Interviewer: This site on a Cellulomonas DivIVA domain-containing protein sets acidic helical residues beside a hydrophobic patch and a loop. How does a nanobody satisfy charge and grease together?

The target sequence: MSRPAAQPISAAELRSTAVPRTRWREGYQTDQVDAAVERCVRAIDARAHGQRPELTADDVLALRFASTKFREGYDQDAVDDLLDRVVAALR

The starting nanobody, numbered sequentially along its chain: QVQLQESGGGLVQPGGSLRLSCAASGDVSRGRKKGWYRQSPGKQRELVATIRKRLPDDHVYSVKGRFTISRENAKNAWYLQMNSLKPEDTGVYYCHARRRAFGESWGQGTQVTVSS

A model of the two together, with the target as the first chain:
């Protein structure tokens, strides 16, 4: 049984989304994710206003982050799920 | 449940090459991790190589530079190109996929034998 498609996210919802953190599992480096999310917010806003987004859906699919171990990072599944919703918003 | 099937194993001389293929019966194109493990006689199963969704690819040191993992999402498949094979590479190779913390799948394994 296939997974349901990710639901698009609005710029407003993305701005207000708190990403769960992790300390004891490998996570994503928080500053890199924060910077990527800021770019994603701008891209969704640009598209909503008929402007060319800074990032395409393919650009978001290609985003990579440094890992964290034994220090605080963002939960990888949560970031991946969130960015899948960004991809849906930019398609 | 995703089912995985390996192919491409066999007998090869030292220095030779093989290409393993893993075909998945189910959508793993958006999965978190795809990879290859191996088990040599008398040893525990060990990671060989992985593709991770948003992290760098990872290889065990002994195969770094000799093996290359790749994927073909349109065919729901991933591959292990094995070059400069050594007798120490002999073992059963398993493909592996993880969609989330609970969604691991394993293939049945394909034998790779490197004999002098």
């Amino acid at each position: 049984m296939s997974r349901p498609a990710a639901q698009p996210i609005s710029a407003a919802e993305l701005r207000s989304t708190a990403v769960p953190r992790t300390r004891w599992r490998e996570g994503y480096q928080t500053d890199q994710v924060d910077a990527a999310v800021e770019r994603c917010v701008r891209a969704i806003d640009a598209r909503a206003h008929g402007q060319r987004p800074e990032l395409t859906a393919d650009d978001v699919l290609a985003l990579r982050f440094a890992s964290t171990k034994f220090r605080e990072g963002y939960d990888q599944d949560a970031v991946d799920d969130l960015l899948d919703r960004v991809v849906a918003a930019l398609r | 449940q995703v089912q995985l099937q390996e192919s491409g194993g066999g007998l090869v001389q030292p220095g030779g090459s093989l290409r393993l293929s893993c075909a998945a019966s189910g959508d793993v194109s958006r999965g978190r991790k795809k990879g290859w493990y191996r088990q040599s006689p008398g040893k525990q199963r060990e990671l060989v190589a992985t593709i991770r969704k948003r992290l760098p690819d990872d290889h065990v040191y002994s195969v770094k530079g000799r093996f290359t993992i790749s994927r073909e999402n349109a065919k729901n498949a991933w591959y292990l190109q094995m070059n400069s094979l050594k007798p120490e590479d002999t073992g059963v190779y398993y493909c592996h996929a993880r969609r989330r913390a609970f969604g691991e799948s394993w293939g049945q394994g394909t034998q790779v034998t490197v004999s002098s």

Designer: Every structure and binding effect here is predicted, not measured. Initially, binder Arg54 in CDR2 lies against target Tyr28, Arg64, Phe65 and Leu83, hydrogen-bonds to the loop backbone and pairs with Asp80. Other basic binder residues meet surrounding carboxylates.

Interviewer: Would mutating the binder's arginine 32 to histidine, arginine 52 to lysine and lysine 53 to glycine be a gain or a loss?

Designer: A large predicted loss. The original residues form salt bridges with target Asp77, Glu26 and Asp84, respectively. The mutant has no reliable pose, so reduced positive charge is only a possible cause.

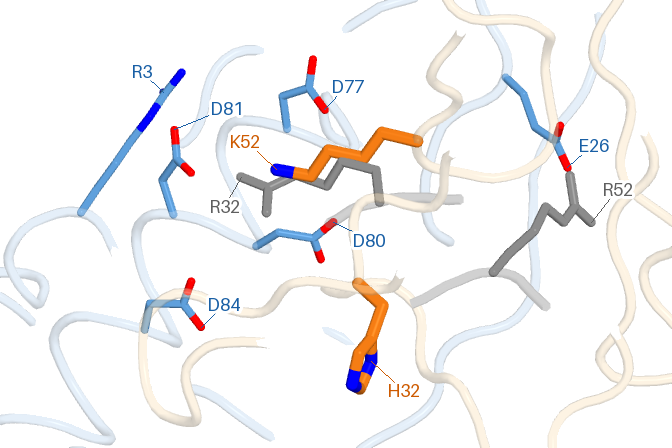
Arginine 32 to histidine and arginine 52 to lysine near target Glu26, Asp77 and Asp80, with old side chains gray, new ones orange and target residues blue. The close-ups each come from a single predicted structure, whose polar contacts are dashed; the text goes by what most predictions agree on, which may be fewer bonds.

Interviewer: What happens to binding with arginine 52 to asparagine?

Designer: Predicted binding weakens. Neutral asparagine cannot reproduce this CDR2 salt bridge to target Glu26, which may matter, though the mutant's placement is uncertain.

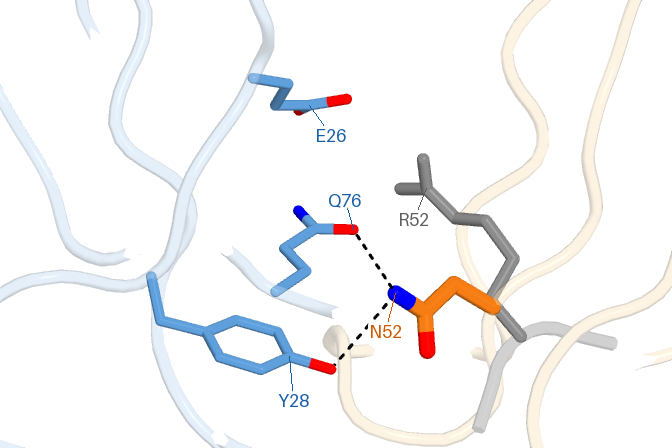
Arginine 52 to asparagine, with target Glu26, Tyr28 and Gln76.

Interviewer: If we make arginine 52 to phenylalanine and arginine 99 to aspartate, do we lose affinity?

Designer: Yes, predicted affinity falls sharply, and no dependable pose emerges. Binder Arg99 in CDR3 sits near target Arg3, so reversing its charge looks sensible, but the mutant also gives up the Glu26 partner.

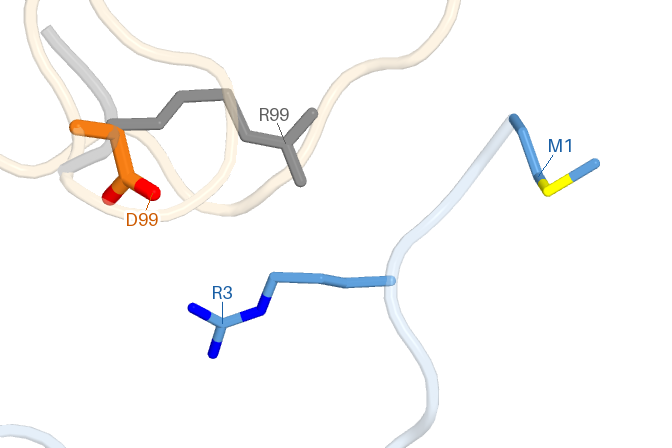
Arginine 99 to aspartate, overlaid on the earlier pose, with target Met1 and Arg3.

Interviewer: Is arginine 30 to leucine a gain or a loss?

Designer: A predicted loss. Leucine cannot replace this CDR1 salt bridge to target Asp84, a plausible cause, although the new pose is unresolved.

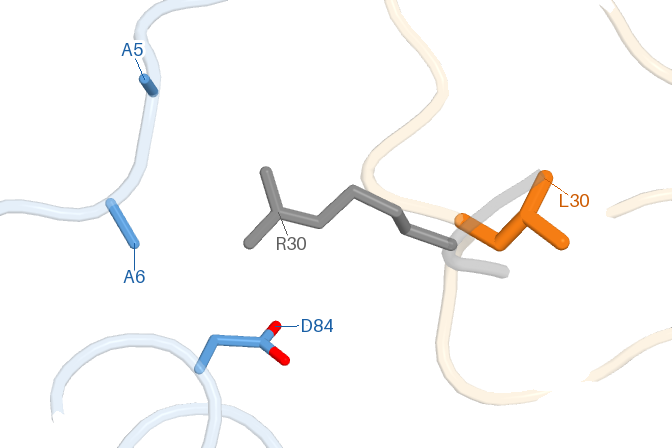
Arginine 30 to leucine, with target Ala5, Ala6 and Asp84.

Interviewer: What about arginine 52 to asparagine with arginine 54 to tyrosine?

Designer: Modelled binding gets much weaker. The charges facing target Glu26 and Asp80 both go, and without a trustworthy pose I cannot say whether tyrosine fits.

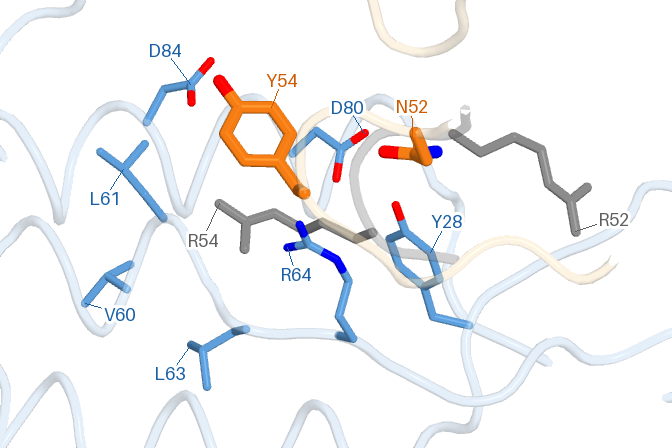
Arginine 52 to asparagine and arginine 54 to tyrosine, overlaid on the earlier pose, with target Tyr28, Leu63 and Asp80.

Interviewer: Do we lose affinity with arginine 30 to lysine and arginine 54 to lysine?

Designer: Yes, predicted affinity drops steeply, leaving the docking uncertain. Charge is conserved, but lysine lacks the flat guanidinium group that may help binder Arg54 both pack and hydrogen-bond to target Val60 and Leu63.

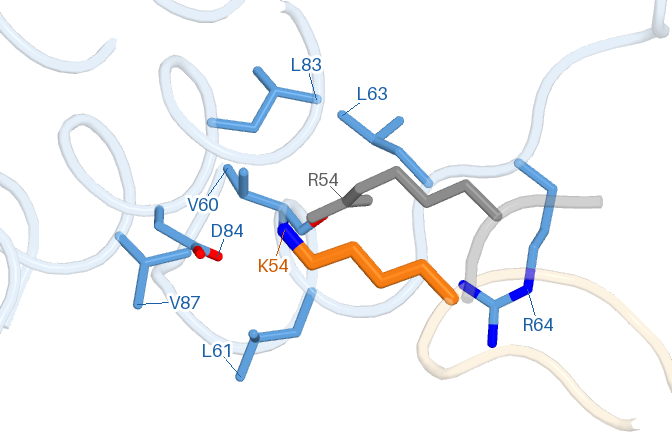
Arginine 54 to lysine, overlaid on the earlier pose, with target Val60, Leu63 and Leu83.

Interviewer: Would arginine 30 to isoleucine with arginine 54 to lysine be a gain or a loss?

Designer: A large predicted loss, again without a settled pose. The shared binder Lys54 is suspect, but it is never tested alone, and isoleucine also forfeits the bridge to target Asp84.

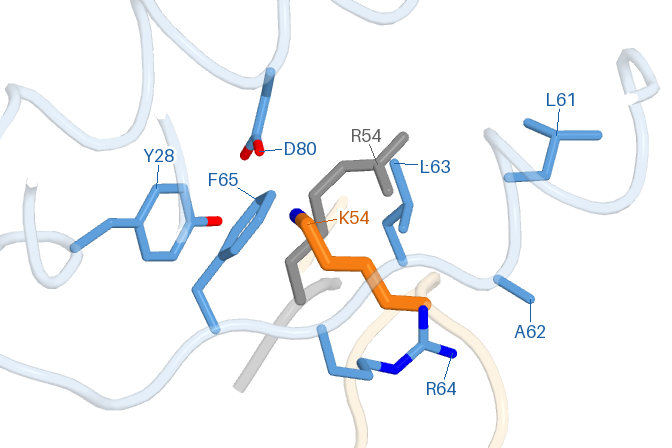
Arginine 54 to lysine, overlaid on the earlier pose, with target Tyr28, Phe65 and Asp80.

Interviewer: What happens with arginine 52 to serine, arginine 54 to phenylalanine and arginine 100 to leucine?

Designer: Predicted binding is roughly unchanged. In a shifted pose, binder Phe54 packs among target Tyr28, Leu61, Leu63, Phe65 and Leu83. Binder Ser52 trades target Glu26 for a hydrogen bond to Gln76, while Leu100 rests against Asp81 instead of pairing with it. Binder Lys33 and Asp57 gain salt bridges to target Asp77 and Arg64. These additions apparently offset the lost charge pairs; the start remains the working design.

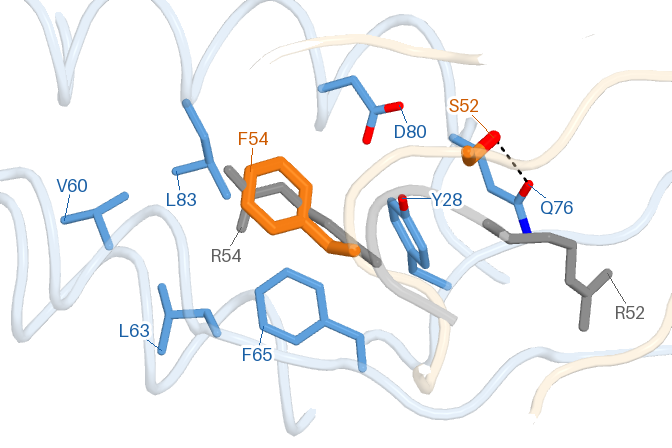
Arginine 52 to serine and arginine 54 to phenylalanine, with target Phe65, Gln76 and Leu83.

Interviewer: If we make arginine 54 to isoleucine and leucine 55 to phenylalanine, does affinity fall?

Designer: Yes, heavily, in the prediction. Branched isoleucine may suit the patch poorly, or phenylalanine may crowd target Glu26, Tyr28 and Ser67, where binder Leu55 sits. No credible pose distinguishes these explanations.

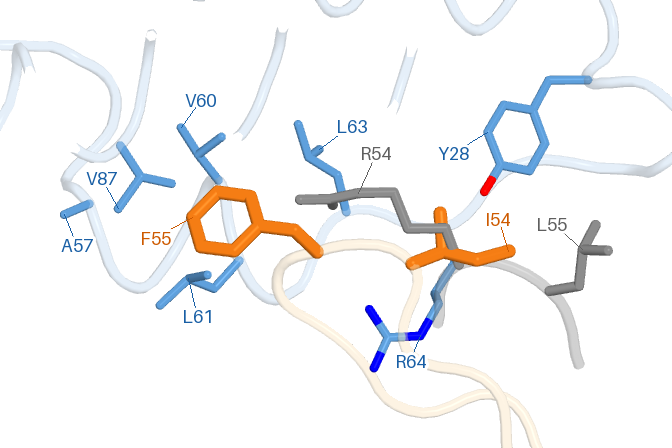
Arginine 54 to isoleucine and leucine 55 to phenylalanine, overlaid on the earlier pose, with target Tyr28, Val60 and Leu63.

Interviewer: Is proline 56 to serine a gain or a loss?

Designer: A predicted gain, making this the working design. Proline only grazes target Phe65, whereas serine hydrogen-bonds to its backbone through both main chain and side chain. Serine's backbone NH, which proline lacks, probably helps. The pose shifts: binder Arg52 leaves target Glu26 for Gln76, Asp77 and Asp80, and binder Arg32 takes over Asp84 from binder Lys53.

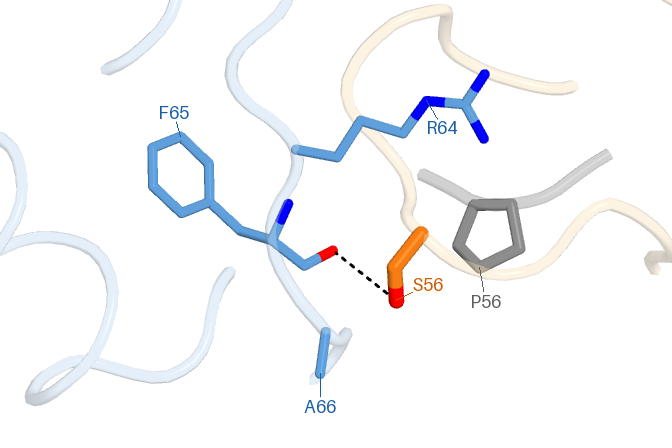
Proline 56 to serine, with target Arg64, Phe65 and Ala66.

Interviewer: What happens with arginine 52 to serine, arginine 54 to tryptophan and phenylalanine 102 to glycine?

Designer: Predicted binding weakens, and the pose moves. Binder Trp54 packs against target Leu63, Phe65 and Leu83, but Ser52 has no lasting contact, and both arginines' salt bridges vanish, a possible cause. Binder position 102 hardly engages either way.

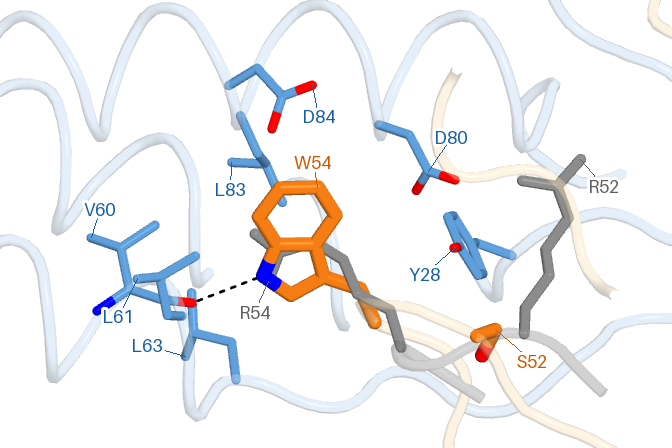
Arginine 52 to serine and arginine 54 to tryptophan, with target Leu63, Asp80 and Leu83.

Interviewer: Do we lose affinity with lysine 53 to phenylalanine, arginine 54 to glutamine and serine 56 to arginine?

Designer: Yes, predicted affinity falls. Binder Phe53 and Arg56 lean on target Arg64, and the backbone bonds to Phe65 survive. But binder Gln54 loses target Leu61, Leu83 and the Asp80 bridge, suggesting an underfilled patch.

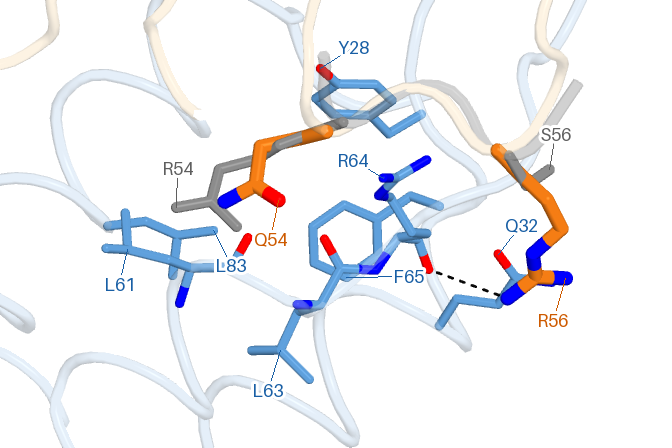
Arginine 54 to glutamine and serine 56 to arginine, with target Arg64, Phe65 and Leu83.

Interviewer: Would arginine 32 to lysine, serine 56 to proline and phenylalanine 102 to leucine be a gain or a loss?

Designer: A predicted loss. Restoring proline removes that position's hydrogen bonds to target Phe65, probably contributing. As the pose shifts, binder Lys32 pairs with target Asp77 and Asp80 instead of Asp81 and Asp84. Binder Leu102 makes no steady contact.

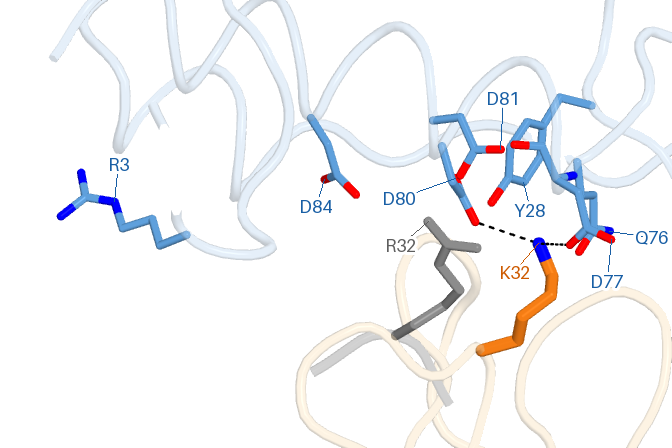
Arginine 32 to lysine, with target Asp77, Asp80, Asp81 and Asp84.

Interviewer: What happens with lysine 33 to arginine?

Designer: Modelled binding gets weaker. The lysine has no stable target partner and the arginine merely brushes target Asp77, so contacts don't explain it.

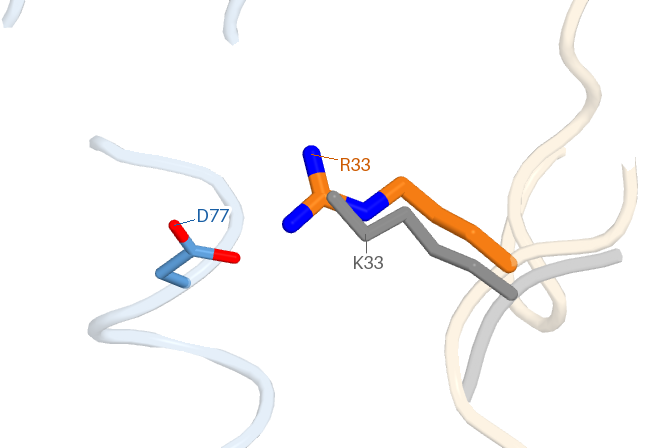
Lysine 33 to arginine, with target Asp77.

Interviewer: If we make glycine 31 to isoleucine and leucine 55 to valine, do we lose affinity?

Designer: No, predicted affinity rises, and both mutations enter the working design. Binder position 31 stays without steady contacts, Val55 swaps packing on target Ser67 for glancing contacts, and binder Arg52 loses its hydrogen bond to Gln76. Binder Arg30 no longer sits near target Arg91, but the contacts offer no clear explanation.

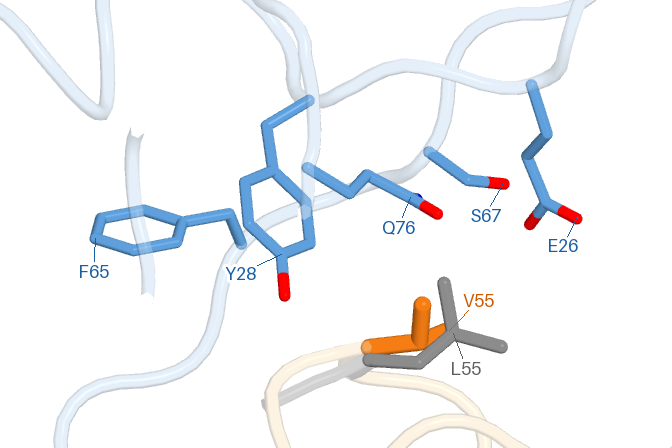
Leucine 55 to valine, with target Tyr28, Phe65 and Ser67.

Interviewer: Is arginine 32 to leucine, with arginine 54 to tryptophan and alanine 101 to glycine, a gain or a loss?

Designer: A predicted gain, and all three are kept. Binder Leu32 gives up its salt bridges and packs against target Asp80 and Asp84. Binder Trp54 loses the Asp80 bridge but covers target Leu63, Phe65 and Leu83, still hydrogen-bonding to Val60's backbone, as its indole NH permits. Binder position 101 has no steady contact before or after. Unlike the earlier tryptophan mutant, this one retains Arg52, which may matter, though no mutation is isolated.

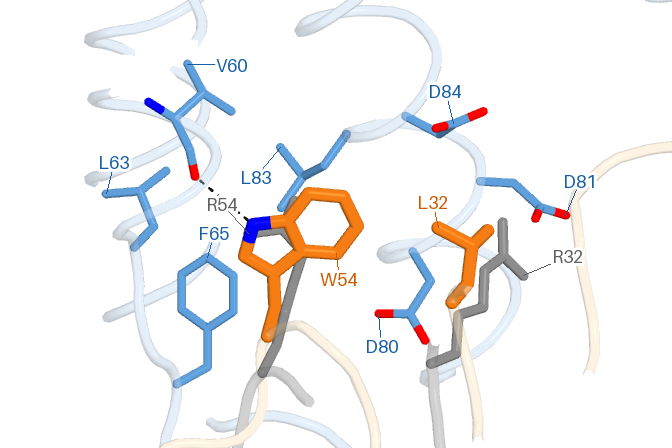
Arginine 32 to leucine and arginine 54 to tryptophan, with target Val60, Phe65, Asp80 and Leu83.

Interviewer: Which design is best overall?

Designer: This last one, predicted to bind far better than the start, with a confidently modelled interface. It carries Ile31, Leu32, Trp54, Val55, Ser56 and Gly101.

Its sequence: QVQLQESGGGLVQPGGSLRLSCAASGDVSRILKKGWYRQSPGKQRELVATIRKWVSDDHVYSVKGRFTISRENAKNAWYLQMNSLKPEDTGVYYCHARRRGFGESWGQGTQVTVSS

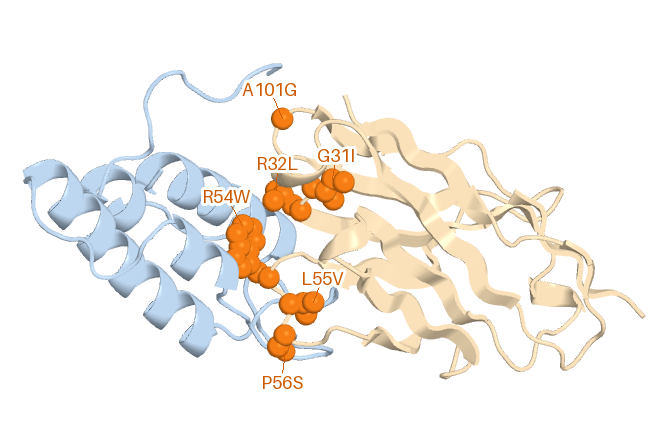
The final complex, target pale blue and binder pale orange, with side chains that differ from the start as orange spheres.

Interviewer: What does this target want from a binder?

Designer: The predictions favor a large side chain with a flat group at binder position 54, against target Phe65 and Leu83: tryptophan, arginine or, in one combination, phenylalanine. They favor serine at 56, bonding to Phe65's backbone, with Val55 against target Tyr28.

Around that core, they favor arginines facing the acidic helix: binder Arg52 at target Asp77 and Asp80, Arg30 and Arg100 at Asp84, and Arg98 at Asp77 and Asp81. Binder position 32 can be leucine.

Avoid proline at 56, arginine at 33 and leucine at 30, and be wary of replacing Arg52. Lysine, isoleucine, glutamine and tyrosine at 54 all accompany weaker predicted binding, though only alongside other mutations.